The target is the putative HNH nuclease YajD from Bacillota, possibly just one domain of it.

Target sequence: MNKKLYNYIITGDVDKFYNDRIWRKKRRYIIERDNKECQKCKRKGGYSKATCVHHKKHLKEYPLLALDDDNLESLCDTCHNEEHPEKLIKNTKEKFTTEERWE

Starting minibinder: GPSPAEQVEALLELQARVERLARAALRIEKISDRVVFRSHRNPNVLVANLPAILDLTGVTESTKQGTIDLVKSLQEDLREEVEKREREANQ

Every structure and binding effect here is a computer prediction, not a measurement.

## T63 and D77

Does editing the binder with T63Q+D77S leave binding unchanged? No, predicted binding falls sharply. In the parent (the best design so far, here the starting one), T63 hydrogen-bonds to target D68, and D77 forms a salt bridge with target K3. The variant has no reliable docked position. Serine gives up the charge and glutamine may overshoot D68, but either edit could be responsible.

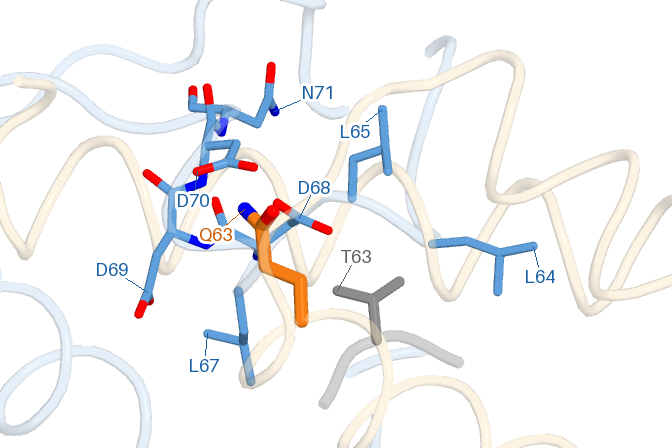
T63Q overlaid on the parent's pose near target D68 and D70, with the old side chain gray, the new one orange and target residues blue. Each close-up shows one of several predicted models, with close polar atoms joined by dashes; the text follows the consensus of the predictions, so the two can differ.

## R20, L70 and L74

Should we worry about R20N+L70R+L74K? Yes, binding is predicted to be much worse. The parent's R20 hydrogen-bonds to the backbone of target E61, L70 rests against target M1, K3 and Y6, and L74 also touches K3. The variant cannot be placed with confidence. Swapping those leucines for positive residues beside a lysine plausibly adds repulsion.

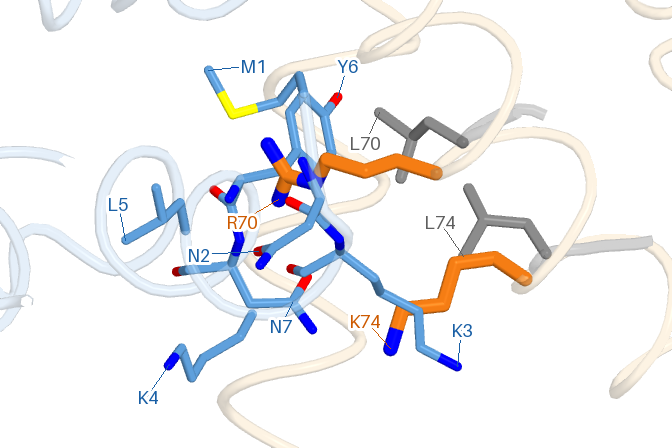
L70R and L74K overlaid on the parent's pose near target M1, K3 and Y6.

## L70

Would you expect L70R alone to loosen the binder's hold? Yes, the predicted hold is far looser, with no dependable pose. This edit is therefore damaging by itself. Leucine probably suits the greasy surface of target M1, Y6 and the stem of K3, where arginine brings an unwelcome charge.

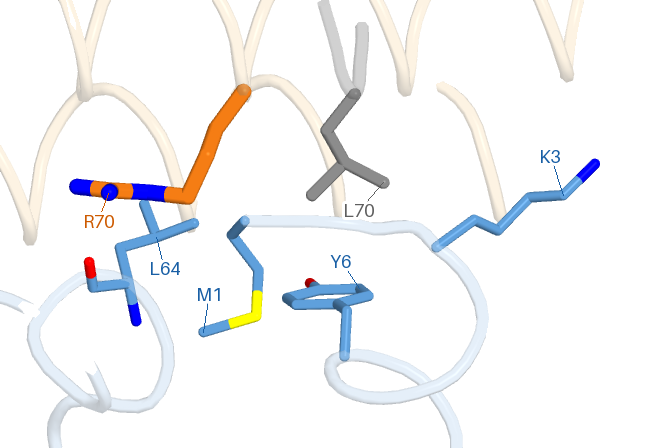
L70R overlaid on the parent's pose among target M1, K3, Y6 and L64.

## L14

How should L14V rank against the parent? Below it in predicted binding. Binder L14, in helix 1, nestles against target Y6 and L64, and with valine the docking becomes uncertain. Valine is still hydrophobic, but it is shorter and less comfortable in a helix, and either could matter.

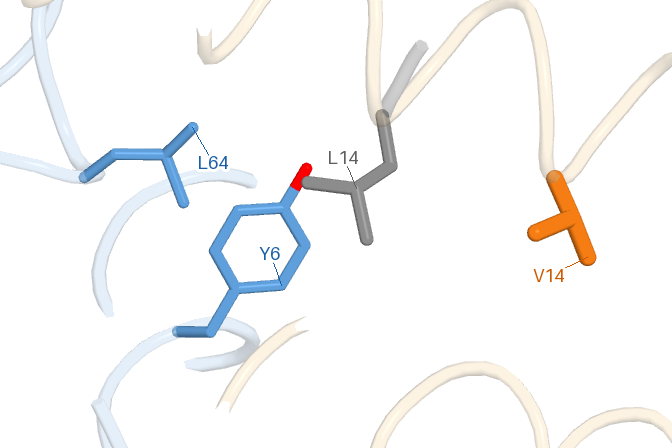
L14V overlaid on the parent's pose beside target Y6 and L64.

## D69 and S73

Is binding worse or better with D69E+S73E? Better, the prediction says, and this variant becomes the parent. Binder S73 hydrogen-bonded to target K3; the longer E73 lies along that lysine and bonds to its backbone. Position 69 has no lasting target contact before or after, and binder G66 loses its backbone bond to target M1. E73 is the more visible explanation, though the edits are not separated.

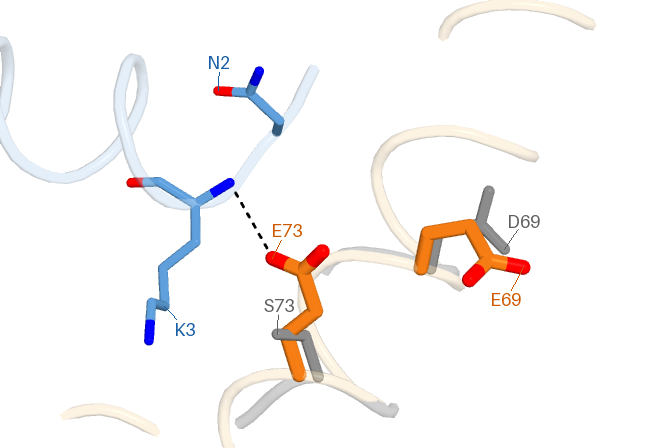
S73E and D69E with target N2 and K3.

## L14, L21 and L70

Does L14F+L21Q+L70E leave binding as it is? No, modelled binding drops steeply and no clear pose emerges. In the parent, L14 touches target Y6 and L64, L21 covers target Y62, L64 and L65, and L70 meets target K3 and Y6. The variant adds bulk at one hydrophobic contact and polarity at the others, so the blame cannot be assigned.

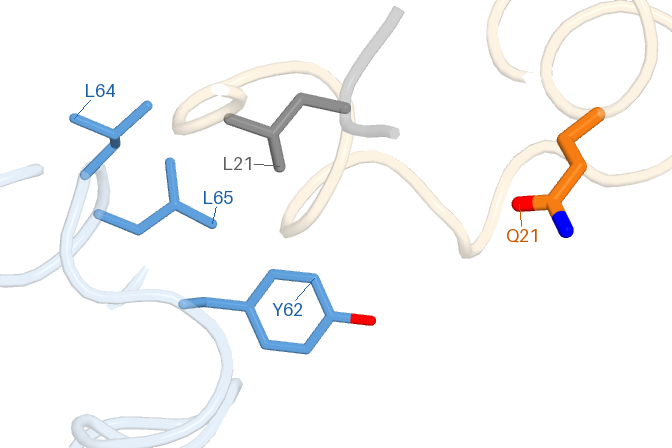
L21Q overlaid on the parent's pose against target Y62, L64 and L65.

## R17, G66 and L70

Is R17Q+G66L+L70Y cause for concern? Yes, binding is expected to be far weaker. The parent's R17 hydrogen-bonds to target Y6 and leans on it and P63, while G66 only grazes target M1. The variant finds no convincing placement. Glutamine may lack arginine's reach, and larger side chains at 66 and 70 may crowd helix 3 off the target.

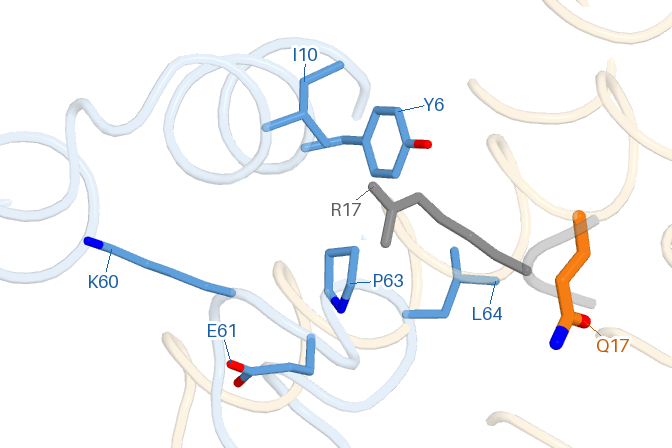
R17Q overlaid on the parent's pose near target Y6, E61 and P63.

## V8

Would you expect V8E to loosen the hold? No, it is predicted to tighten it greatly, and the edit is carried forward. Binder V8 had no consistent target contact. E8 forms a salt bridge with target K57, and both hydrogen-bonds to and rests against target Y62.

The pose also shifts. Binder L11 now meets target Y62 and L65, and L12 meets Y62, while L14 and R17 let go of target Y6. Glutamate's charge and reach seem to anchor helix 1 in a more favorable position.

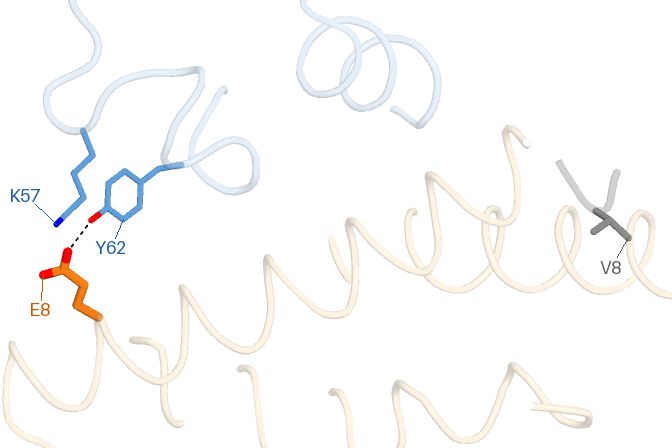
V8E with target K57 and Y62, the old binder overlaid on the new pose.

## L11, Q15 and T60

Where does L11I+Q15K+T60H rank against the parent? Far below it in predicted binding, with no trustworthy pose. The parent's L11 sits against target Y62, L64 and L65, and Q15 hydrogen-bonds to the backbone of target E61 and L64. Its loop residue T60 bonds to target D68 and touches D70. Lysine cannot both donate and accept hydrogen bonds as glutamine does, and histidine is bulkier than threonine, but no edit is isolated.

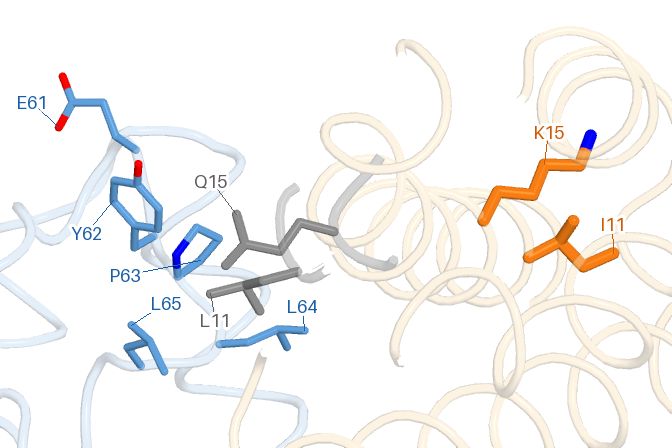
Q15K and L11I overlaid on the parent's pose along target residues E61 to L65.

## V59

Is binding worse or better with V59M? Neither: the prediction is about the same, so the parent stays. Binder V59, in a loop, touches target L65. Methionine reaches L64 too, and binder V18 also picks up L64. The spot appears to accept a longer hydrophobic side chain without rewarding it.

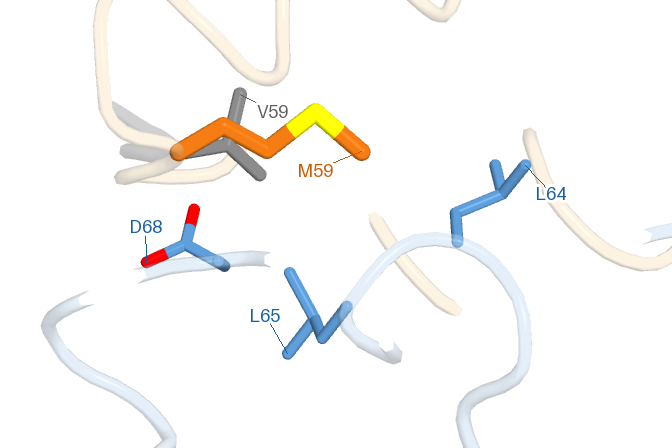
V59M beside target L64, L65 and D68.

## R23, A52 and V59

Does R23F+A52S+V59M leave binding unchanged? Yes, roughly, in the prediction, and the edits are not kept. Binder R23 hydrogen-bonded to the backbone of target I10, whereas F23 makes nonpolar contact with that residue. M59 again spans target L64 and L65, and position 52 stays out of contact. Binder Q15 loses its touch on target P63 and its bond to L64, so gains and losses may cancel.

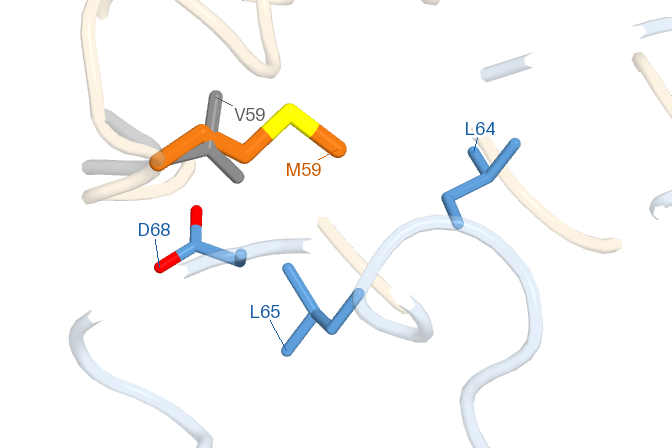
V59M with target L64, L65 and D68.

## V59 and S62

Should we worry about V59M+S62E? Yes, predicted binding is much worse and the pose is unresolved. Since V59M alone was neutral, suspicion falls on S62E or the pairing. Binder S62 has no regular target contact, so lost contacts don't explain this. A new negative charge near target D68 is one possibility.

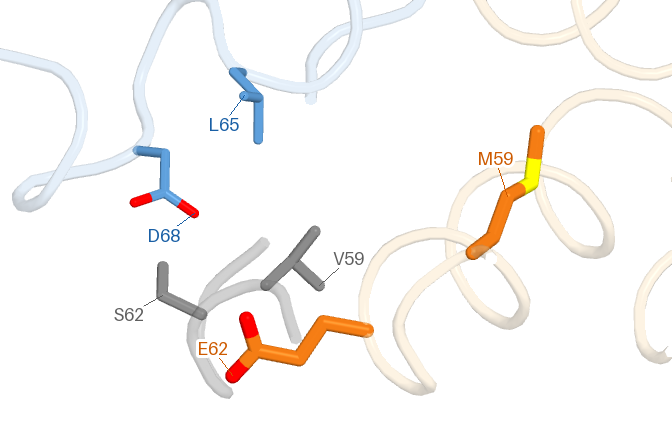
V59M and S62E overlaid on the parent's pose near target L65 and D68.

## R23

Would you expect R23F alone to loosen the hold? No, the modelled hold is about the same, and the parent stays. The binder again trades a hydrogen bond to target I10's backbone for a ring against that residue, while its G66 and L70 lose contact with target M1. Either chemistry seems acceptable beside I10.

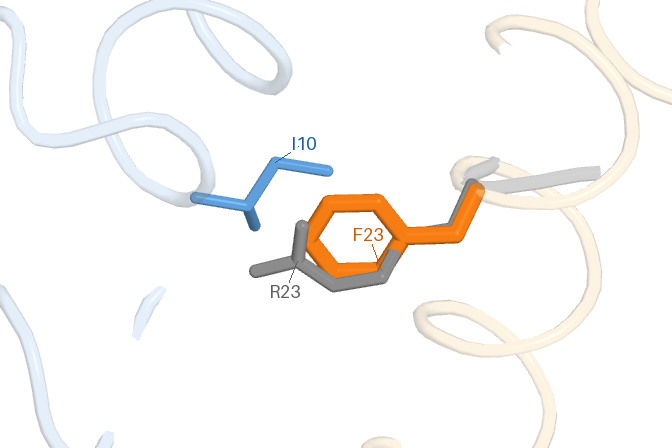
R23F beside target I10.

## E8, L11 and L12

How does E8M+L11I+L12M rank against the parent? Far lower in predicted binding. Binder M8 still touches target Y62 but loses the hydrogen bond to it and the salt bridge to K57. I11 keeps Y62 but gives up target L64 and L65, and M12 loses L12's contact with Y62. Binder Q15 and R23 also lose bonds to the target backbone. Removing the glutamate probably matters, given V8E, though the other edits may contribute.

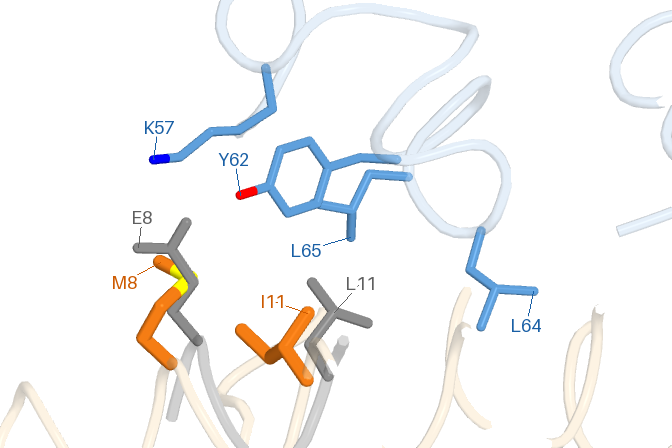
E8M and L11I with target K57, Y62, L64 and L65.

## L14 and A22

Is binding worse or better with L14A+A22V? Much worse, by prediction. Binder A14 no longer reaches target L64, while V22 touches target Y6 as alanine did. The pose shifts: binder E19 gains target P63 and L64, and L26 gains Y6, but E8 loses K57 and Y62 entirely. Shrinking L14 would fit the L14V result, although added bulk at 22 could also displace the helix.

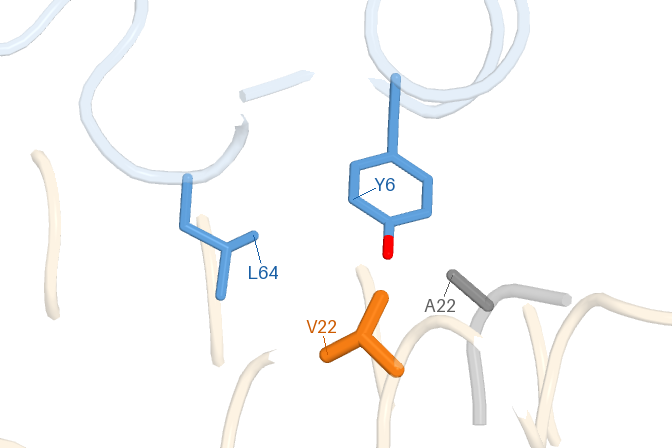
A22V with target Y6 and L64, the old binder overlaid on the new pose.

## G1, R23 and P43

Does G1N+R23F+P43I leave binding unchanged? No, predicted binding goes up, and this becomes the parent. Binder F23 lies against target I10 in place of arginine's hydrogen bond. Binder E73 gains a bond to target K3's backbone, and L70 loses target M1.

Positions 1 and 43 make no stable target contact before or after, and R23F alone was neutral, so the contacts don't clearly explain the gain. Replacing a proline in helix 2 might steady the fold.

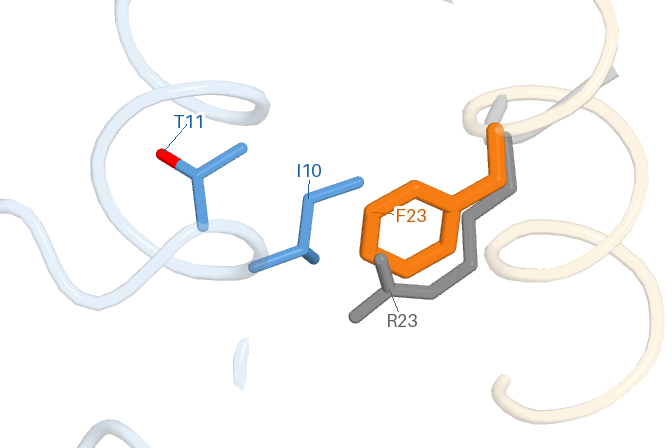
R23F beside target I10 and T11.

## E19 and L70

Is E19L+L70V cause for concern? Yes, computed binding is far weaker, with no settled pose. The parent's E19 hydrogen-bonds to target Y6 through its backbone, which leucine could in principle also do. Valine may be too short to copy L70's fit against target K3 and Y6, but neither edit is tested alone.

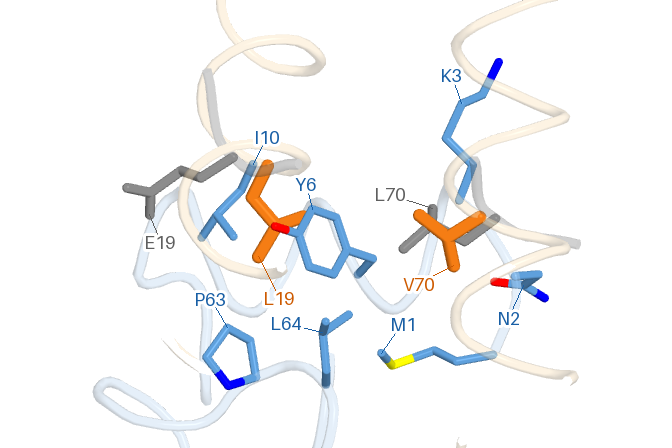
L70V and E19L overlaid on the parent's pose near target K3, Y6 and L64.

## H40, A48 and E73

Would you expect H40Y+A48K+E73S to loosen the hold? No, the predicted hold is about level, and the parent stays. Binder positions 40 and 48, in helix 2, have no persistent target contact either way. S73 merely brushes target K3, giving up E73's backbone bond and close fit. Unless the other edits compensate, glutamate at 73 is dispensable by now.

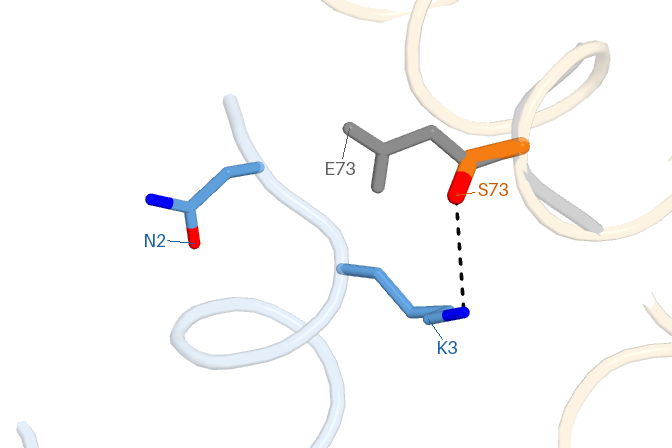
E73S beside target N2 and K3.

## What the target wants

The best design carries G1N+V8E+R23F+P43I+D69E+S73E. It is predicted to bind far better than the start, with a confidently modelled interface.

Final sequence: NPSPAEQEEALLELQARVERLAFAALRIEKISDRVVFRSHRNINVLVANLPAILDLTGVTESTKQGTIELVKELQEDLREEVEKREREANQ

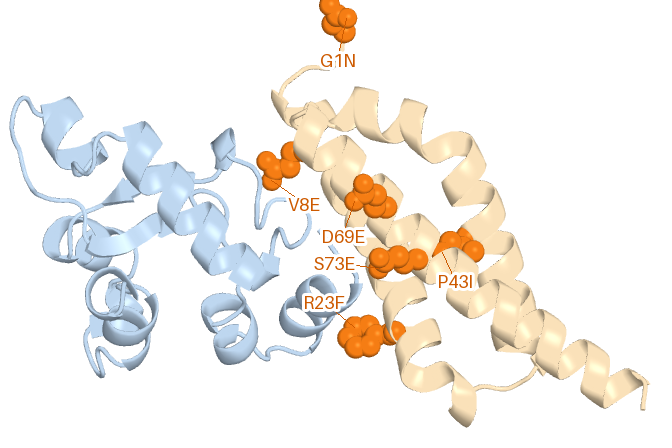
The final complex, with the target pale blue, the binder pale orange and side chains that differ from the start as orange spheres.

Above all, the predictions favor glutamate at binder position 8, reaching target K57 and Y62. Around it, they favor leucines at 11, 12 and 14 against the target's Y62, L64 and L65 patch, with Q15 bonding to the neighboring backbone. Further along helix 1, V18 and A22 meet target Y6, and position 23 accepts arginine or phenylalanine beside target I10.

Elsewhere, the favored design keeps valine at 59 (methionine is tolerated) and small hydroxyl-bearing threonines at 60 and 63 for target D68. It surrounds target K3 with L70, L74 and acidic D77, while 73 appears more flexible. Support for many of these residues comes from contacts and combined edits.

The clearest things to avoid are arginine at 70 and valine at 14, each predicted to weaken binding alone. Every variant that replaced L70 or L14 fared worse, and glutamate at 62 is also suspect. Extra hydrophobic contact, as with V59M, does not by itself promise a predicted gain.